# Nanobody substitutions against a putative Clostridium acetyltransferase

The target was a putative acetyltransferase from Clostridium.

Target sequence: MVNLKEGNHKFYLGDNEEDMKAVVTYVDGGEDTIILNHTYVSKELRGQNIGAQLVKKVVDFARENDKKVIPQCWFAEDEFNAHKEYQDVLYK

Starting nanobody, numbered sequentially rather than by an antibody scheme: QLQLVESGGGLVQAGGSLRLSCTASGSTYIMGWFRQGPGKEREFVAVIRVSDGKAYYVDSVKGRFTISRDNAKNTLYLQMNSLKSEDTAVYYCAALAGPMDTEFYWGKGTRVTVSS

Structure prediction before any mutation:
Amino acid sequence: MVNLKEGNHKFYLGDNEEDMKAVVTYVDGGEDTIILNHTYVSKELRGQNIGAQLVKKVVDFARENDKKVIPQCWFAEDEFNAHKEYQDVLYK
Amino acid sequence: QLQLVESGGGLVQAGGSLRLSCTASGSTYIMGWFRQGPGKEREFVAVIRVSDGKAYYVDSVKGRFTISRDNAKNTLYLQMNSLKSEDTAVYYCAALAGPMDTEFYWGKGTRVTVSS
Repeated sequence: MVNLKEGNHKFYLGDNEEDMKAVVTYVDGGEDTIILNHTYVSKELRGQNIGAQLVKKVVDFARENDKKVIPQCWFAEDEFNAHKEYQDVLYK
Repeated sequence: QLQLVESGGGLVQAGGSLRLSCTASGSTYIMGWFRQGPGKEREFVAVIRVSDGKAYYVDSVKGRFTISRDNAKNTLYLQMNSLKSEDTAVYYCAALAGPMDTEFYWGKGTRVTVSS
């Protein structure tokens, strides 16, 4: 499990927000909603399941803050489809 | 800076229809409609991914509202059918210009009033 950093409307792996090797971003969708709009994992980090950890980090954040998630990124959409345990925070 | 200009709001009887439009001045990645009813916070209505048209809707409008785009005109639409008094709000167009954006650009809003 990698140690993801928190940035402005993002969670990432890298030295700082100017040098991110992997990132997930979200935008506010209202009082109770966030839109997960982008995921990225650099070629150097592929094969380490980092994309899934990024999505999980957003799911955990949503639970902690009583938010629902709209997965508007292909990877996040697939992760939500594959994980029954994420359905409690999926926006319906 | 991305500019969004809405139109199409107005007064309509319950059960009626309206189509809202929003023209964007530049590149868009995700677009959507939000609304703010009297005394309420702004809420998500519908969003669309520009690349392939994948859309999400708030439950209260599913089956009644359709979000779509005309790529040639860089214009977002919201077709609102079977309108209810609960749909009365100022409707705002919203957009992200690129994948790394974390805040929406917003239009000034267009008012929709649904009378019973």

All structures and changes in binding were computed predictions, and none was checked by experiment.

## Around target N37 and Q72

Round 1 combined I30L, in the nanobody's CDR1 loop, with K54S in CDR2. I30 had rested against target N37, while K54 had formed a salt bridge with target E77 and a backbone hydrogen bond to target Q72. The pair was predicted to be tolerated, without gain, so the starting sequence remained the working design. L30 moved over to target Q72, and S54 kept only the backbone bond. New hydrogen bonds to the target backbone at Q72, Y91 and K92 may have offset the lost salt bridge.

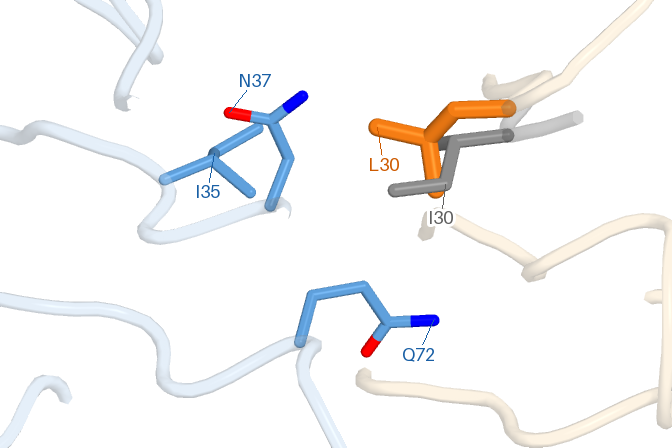
I30L beside target I35, N37 and Q72, with the old side chain gray, the new one orange and target residues blue. Dashes in these pictures mark polar contacts in a single prediction; the text follows the consensus of the predictions, so the two can differ.

Round 2 paired I30T with Y56G, replacing the isoleucine on target N37 and a tyrosine lying across target I70, P71 and Q72. The variant was predicted to bind worse. T30 hydrogen-bonded to target N37, but G56 only grazed target Q72. Losing the ring's broad contact was a plausible cause, although neither substitution was tested alone.

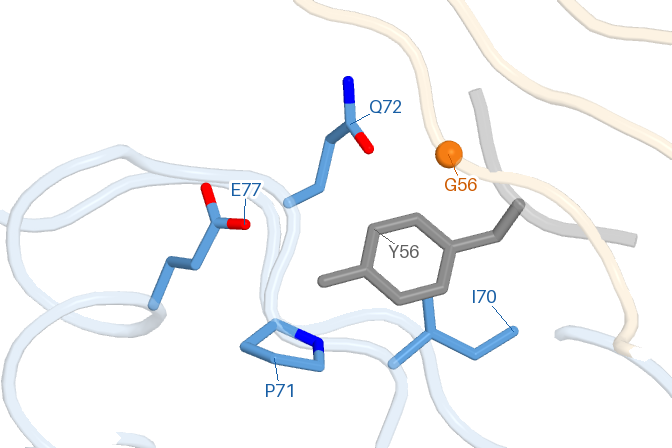
Y56G with target I70, P71, Q72 and E77.

Round 3 made D101A in CDR3, where the aspartate's backbone had bonded to target N37. The modelled interface was about as good as before, and the substitution was not kept. Alanine made the same bond, suggesting that the carboxylate was dispensable, and binder M100 gained contact with target V23 and H38.

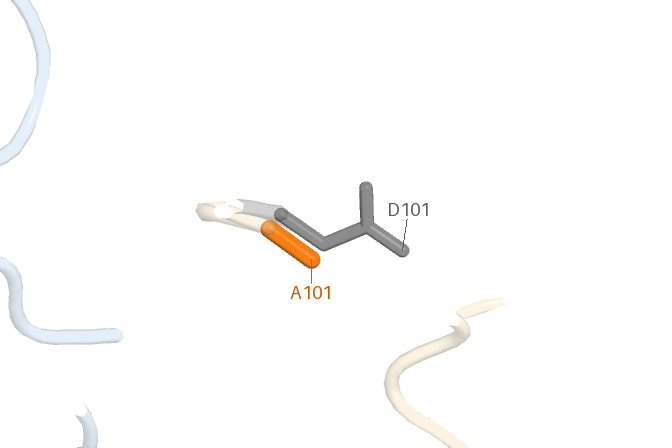
D101A, with no target residue near enough to be drawn.

Round 4 introduced I30Y and T102L, at residues that had touched target N37 and target H9 and T25, respectively. The calculation strongly disfavored the pair. The nanobody could not be placed reliably, so no contacts were available to explain the result or to implicate either larger side chain.

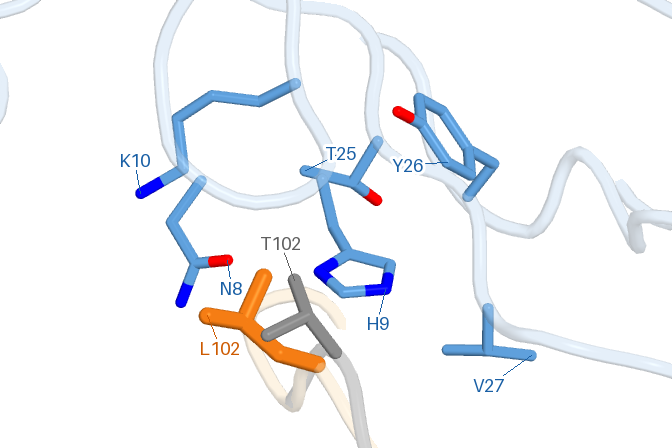
T102L with target N8, H9, K10, T25, Y26 and V27.

Round 5 tested R49T in CDR2. The arginine had lain against target W74 and formed a salt bridge with target E77. The variant was predicted to bind better and became the working design. T49 hydrogen-bonded to target Q72, binder D52 gained a bond to target W74, and binder K54 bonded to the backbone of target P71 and settled against Q72. The short threonine probably supplied its own polar contact while leaving its neighbors room.

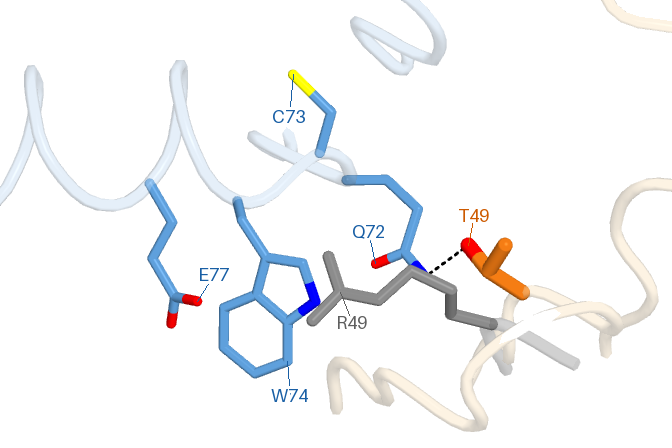
R49T with target Q72, C73, W74 and E77.

## The target strands from T25 to H38

Round 6 made L96F, at a CDR3 leucine in contact with target V27. Predicted binding was far worse, and no dependable bound arrangement emerged. The site may have lacked room for a rigid ring, but there were no contacts to confirm this.

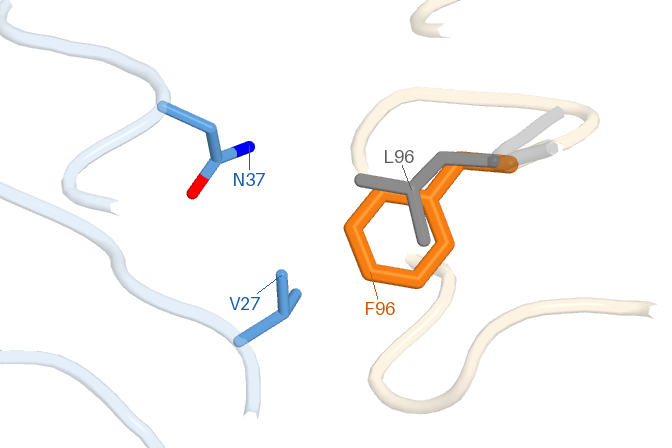
L96F laid onto the earlier design's pose, with target V27 and N37.

Round 7 tried P99Q. This CDR3 proline had leaned on target H38, with backbone hydrogen bonds to target T25 and N37. The substitution was predicted to be tolerated and was not carried forward. Q99 both touched and hydrogen-bonded to target H38, but the backbone bonds disappeared and binder I30 left target N37. The gains and losses appeared to cancel.

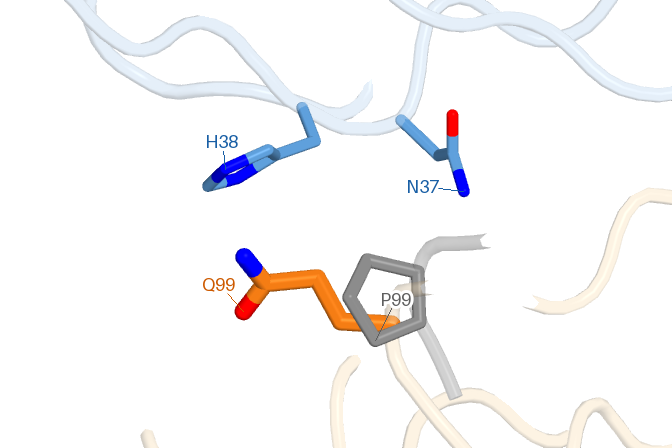
P99Q with target N37 and H38.

Round 8 combined I30V with V47I, on the strand leading into CDR2. I30 had touched target N37, and V47 had touched target Q72. The modelled interface deteriorated sharply. V30 found no consistent partner, I47 contacted target I35 instead of Q72, and binder K54 exchanged its packing against target Q72 and C73 for a bond to the Q72 backbone. Removing one carbon and adding another elsewhere apparently disturbed a close fit, though their separate effects were unknown.

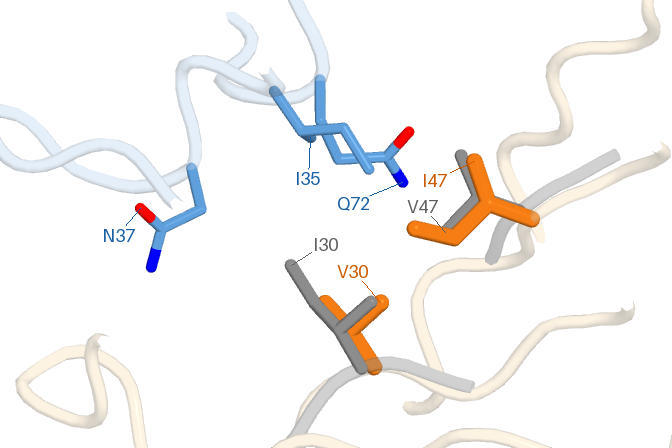
V47I and I30V with target I35, N37 and Q72.

## The target surface from I70 to E77

Round 9 introduced D52N and Y56L. D52 had hydrogen-bonded to target W74, while Y56 had covered target I70 and P71 and bonded to the backbone of target Y91. The pair was predicted to be damaging. N52 hardly reached target W74, and L56 contacted target P71 and Q72 but had no hydroxyl to offer. Either lost hydrogen bond could have contributed.

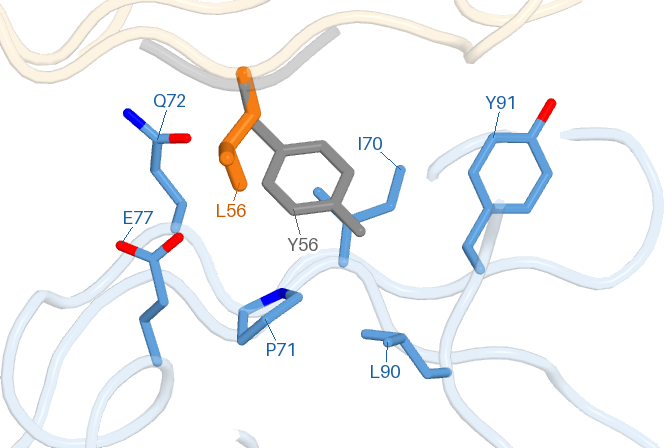
Y56L with target I70, P71, Q72, E77, L90 and Y91.

Round 10 made T49Q, replacing the threonine bonded to target Q72. The calculation strongly disfavored it. Q49 only brushed target N37 and Q72, and the contacts that binder D52 and K54 had gained in round 5 vanished. Polarity alone therefore seemed insufficient: the longer side chain probably put its hydrogen-bonding group in an unsuitable place.

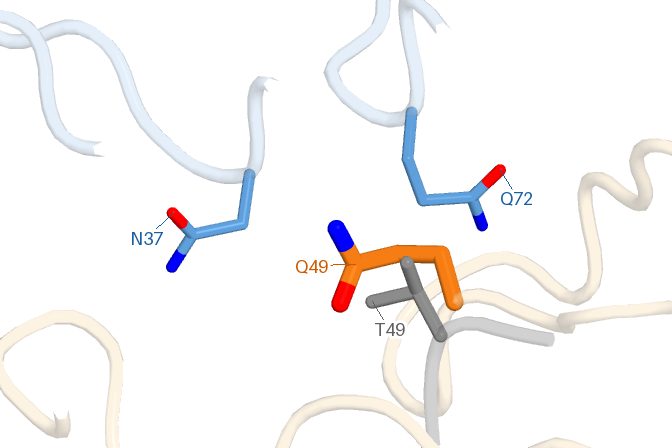
T49Q with target N37 and Q72.

Round 11 paired D52G with Y56V, changing the residue bonded to target W74 and the ring that met target I70, P71 and Y91. The variant was predicted to bind much worse. G52 made no lasting contact, V56 reached only target I70, and binder T49 and K54 lost contacts with target Q72 and P71. CDR3 gained contacts with target N37 and T25, but these apparently could not make up for two smaller side chains around CDR2.

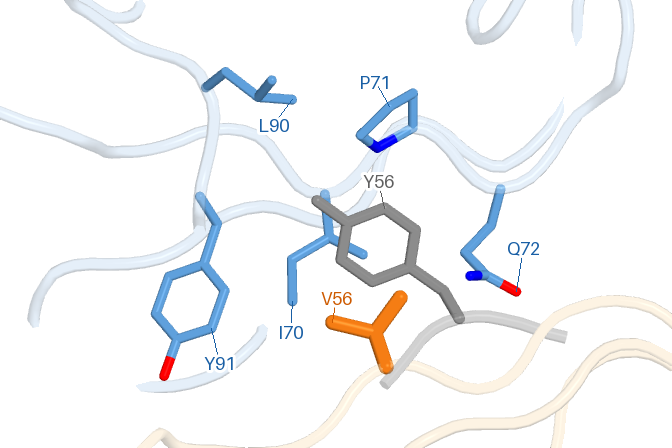
Y56V with target I70, P71, Q72, L90 and Y91.

Round 12 tested V47E, at the valine resting on target Q72. It was predicted to be severely damaging, and the nanobody's placement became uncertain. Burying a charge without a partner was a possible cost, inferred from chemistry alone.

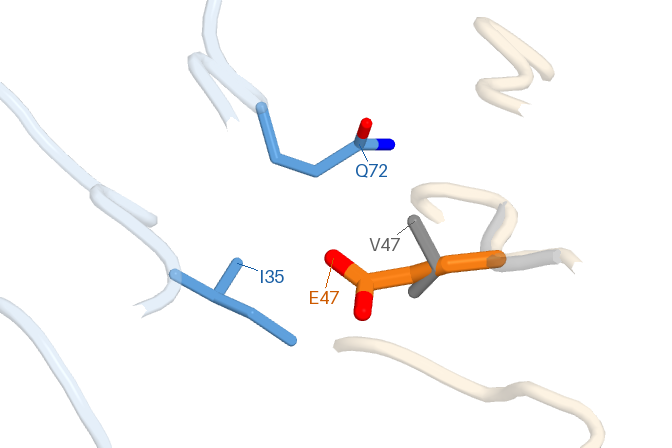
V47E laid onto the earlier design's pose, with target I35 and Q72.

Round 13 combined T49Q with Y56H. T49 had bonded to target Q72, and Y56 had engaged target I70, P71 and Y91. The modelled interface deteriorated. Q49 again scarcely met target Q72, and binder D52 and K54 lost contacts. H56 touched target I70 and Q72 and hydrogen-bonded to the latter, which may explain why the loss was smaller than with T49Q alone.

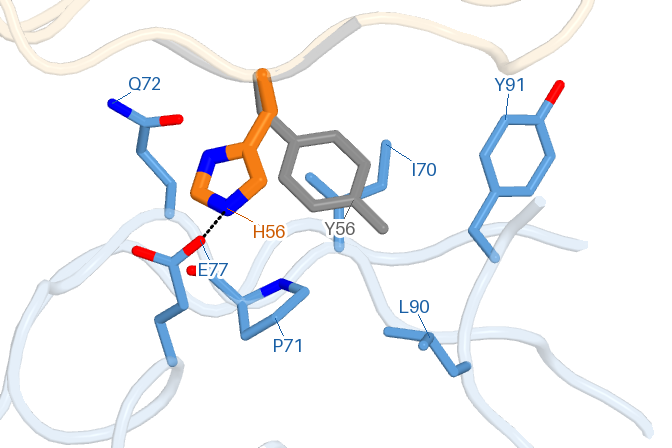
Y56H with target I70, P71, Q72, E77, L90 and Y91.

## Loop contacts at target H9, H38 and W74

Round 14 made T102V, where threonine had touched target H9. Predicted binding was essentially unchanged, and threonine stayed. The similarly shaped valine kept that contact, suggesting that the hydroxyl mattered little.

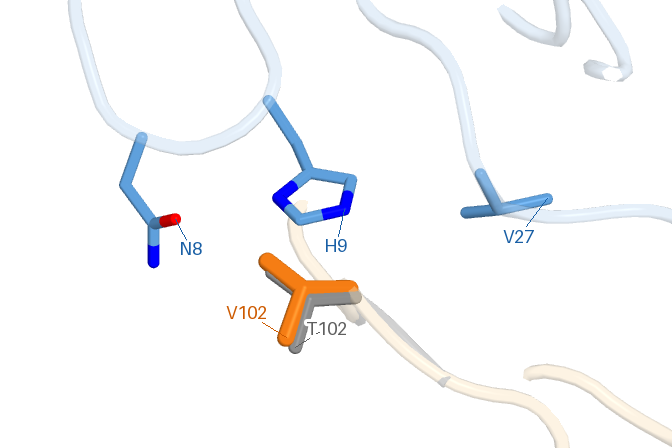
T102V with target N8, H9 and V27.

Round 15 introduced D52Y and P99T. D52 had bonded to target W74, and P99 had engaged target T25, N37 and H38. The calculation disfavored the pair. T99 preserved the proline's contacts, while Y52 lay against target W74 and bonded to its backbone. However, binder T49 and K54 lost their hydrogen bonds to target Q72 and P71, respectively. The bulky tyrosine may have unsettled its neighbors, although its effect was not isolated.

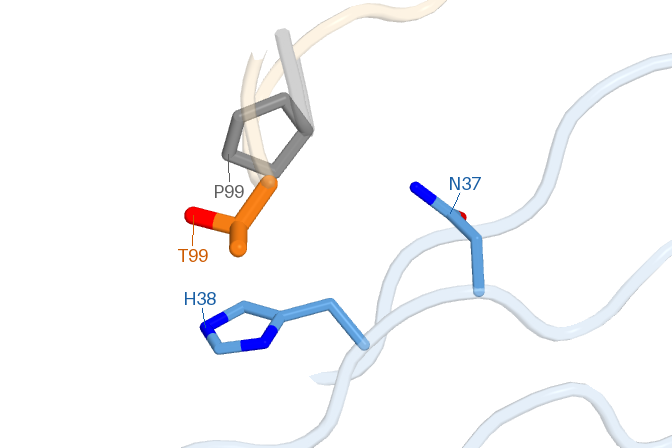
P99T with target N37 and H38.

Round 16 paired K54R with A55T. K54 had run along target P71 through W74 and formed a salt bridge with target E77, whereas A55 had only skimmed target Q72. The pair was predicted to be advantageous and joined R49T in the working design. R54 kept the salt bridge, the backbone bond to target Q72 and the contact with target W74, while T55 remained peripheral. Binder F44 gained target I35, and binder D52 lost its bond to target W74. Arginine's flat, charged end may suit a neighboring tryptophan and glutamate, but the contacts did not clearly explain the gain.

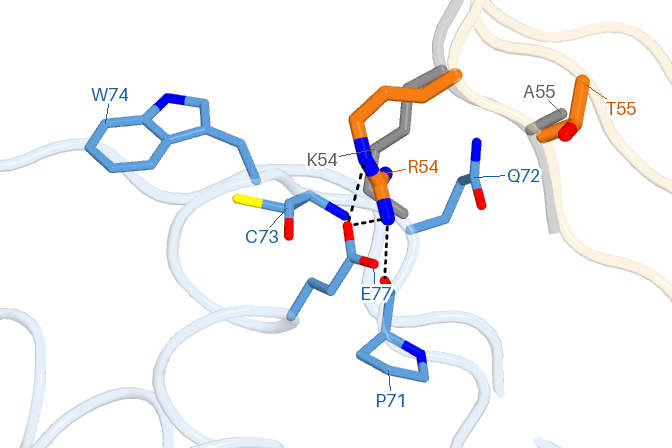
K54R and A55T with target P71, Q72, C73, W74 and E77.

Round 17 made V47T and F104Y. V47 had rested on target Q72, and F104, in CDR3, on target V27 and I35. The variant was predicted to bind far worse. T47 hydrogen-bonded to target Q72 and Y104 kept the ring's contacts, but binder P99 lost its bond to target N37 and binder E43 approached the like-charged target E31. The new hydroxyls may have been costly to bury, though the contacts hardly accounted for so large a loss.

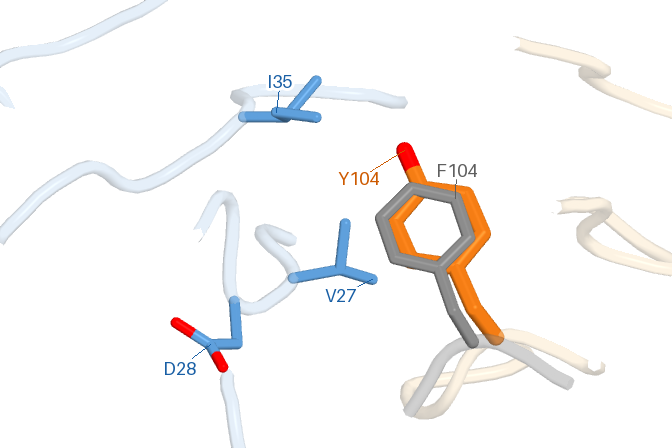
F104Y with target V27, D28 and I35.

Round 18 tried T102N, at the threonine beside target H9. The calculation neither favored nor disfavored it, and it was not retained. N102 kept the contact, consistent with a site that accepted small residues of either polarity. Binder E43 again neared target E31, so that approach alone probably cost little.

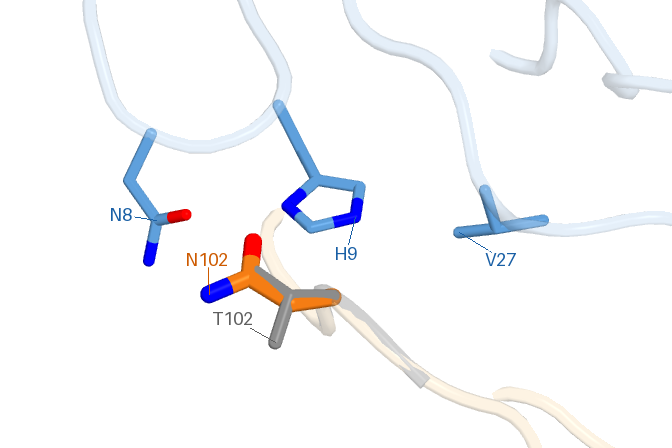
T102N with target N8, H9 and V27.

Round 19 combined I30L with P99Y. I30 had touched target N37, while P99 had leaned on target H38 and bonded through its backbone to target T25 and N37. The modelled interface improved, and both substitutions entered the working design. L30 shifted to target Q72. Y99 spread across target T25 and H38 and kept the backbone bond to N37. Binder M100 gained target K10 and M20, while binder L96 left target N37. Broader packing was a likely reason for the gain, but neither substitution had been tried alone.

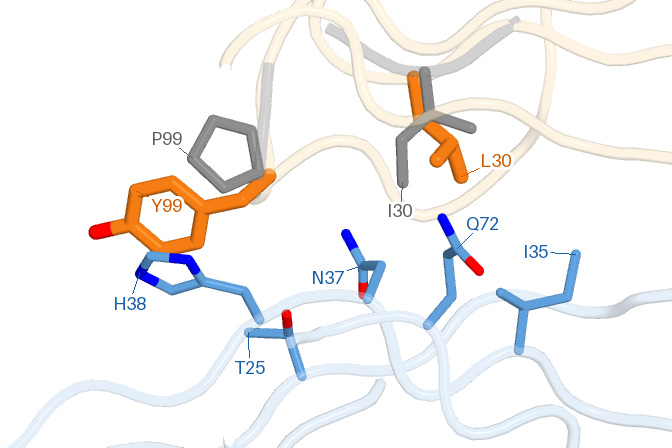
P99Y and I30L with target T25, I35, N37, H38 and Q72.

## The whole interface

The best design carried I30L, R49T, K54R, A55T and P99Y. It was predicted to bind far better than the starting nanobody, and its interface was modelled with confidence.

Final sequence: QLQLVESGGGLVQAGGSLRLSCTASGSTYLMGWFRQGPGKEREFVAVITVSDGRTYYVDSVKGRFTISRDNAKNTLYLQMNSLKSEDTAVYYCAALAGYMDTEFYWGKGTRVTVSS

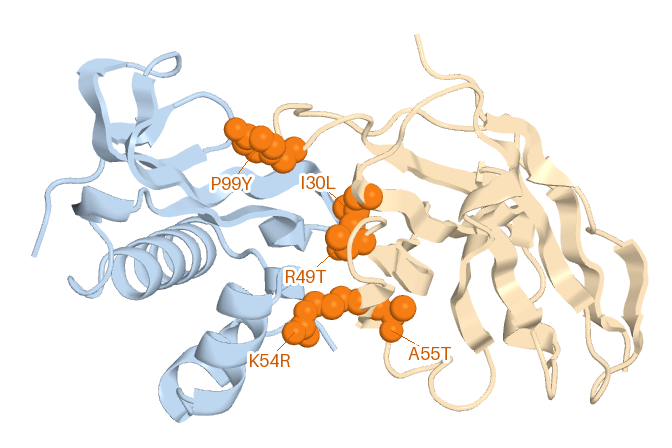
The final complex, with the target pale blue, the binder pale orange and side chains that differ from the start as orange spheres.

The predictions favored a binder that fitted closely around target Q72, with valine at binder position 47 and a short, hydrogen-bonding threonine at 49. Beside them, the best design used arginine at 54, introduced together with T55, against target W74 and E77. Tyrosine at 56 covered target I70 and P71 and reached the backbone of target Y91, while binder F44, V58 and D59 extended this patch toward the target's C terminus.

On the target's strands, the predictions favored keeping the nonpolar binder residues L96 and F104 over target V27, and adding tyrosine at 99 together with leucine at 30. Binder position 101 tolerated alanine, and 102 tolerated valine or asparagine.

The clearest substitutions to avoid, each predicted to be very damaging alone, were a negative charge at binder 47, glutamine at 49 and phenylalanine at 96. Every variant that replaced binder D52 or Y56 was also disfavored, as were I30Y with T102L, I30V with V47I, and V47T with F104Y, although that evidence came only from paired substitutions.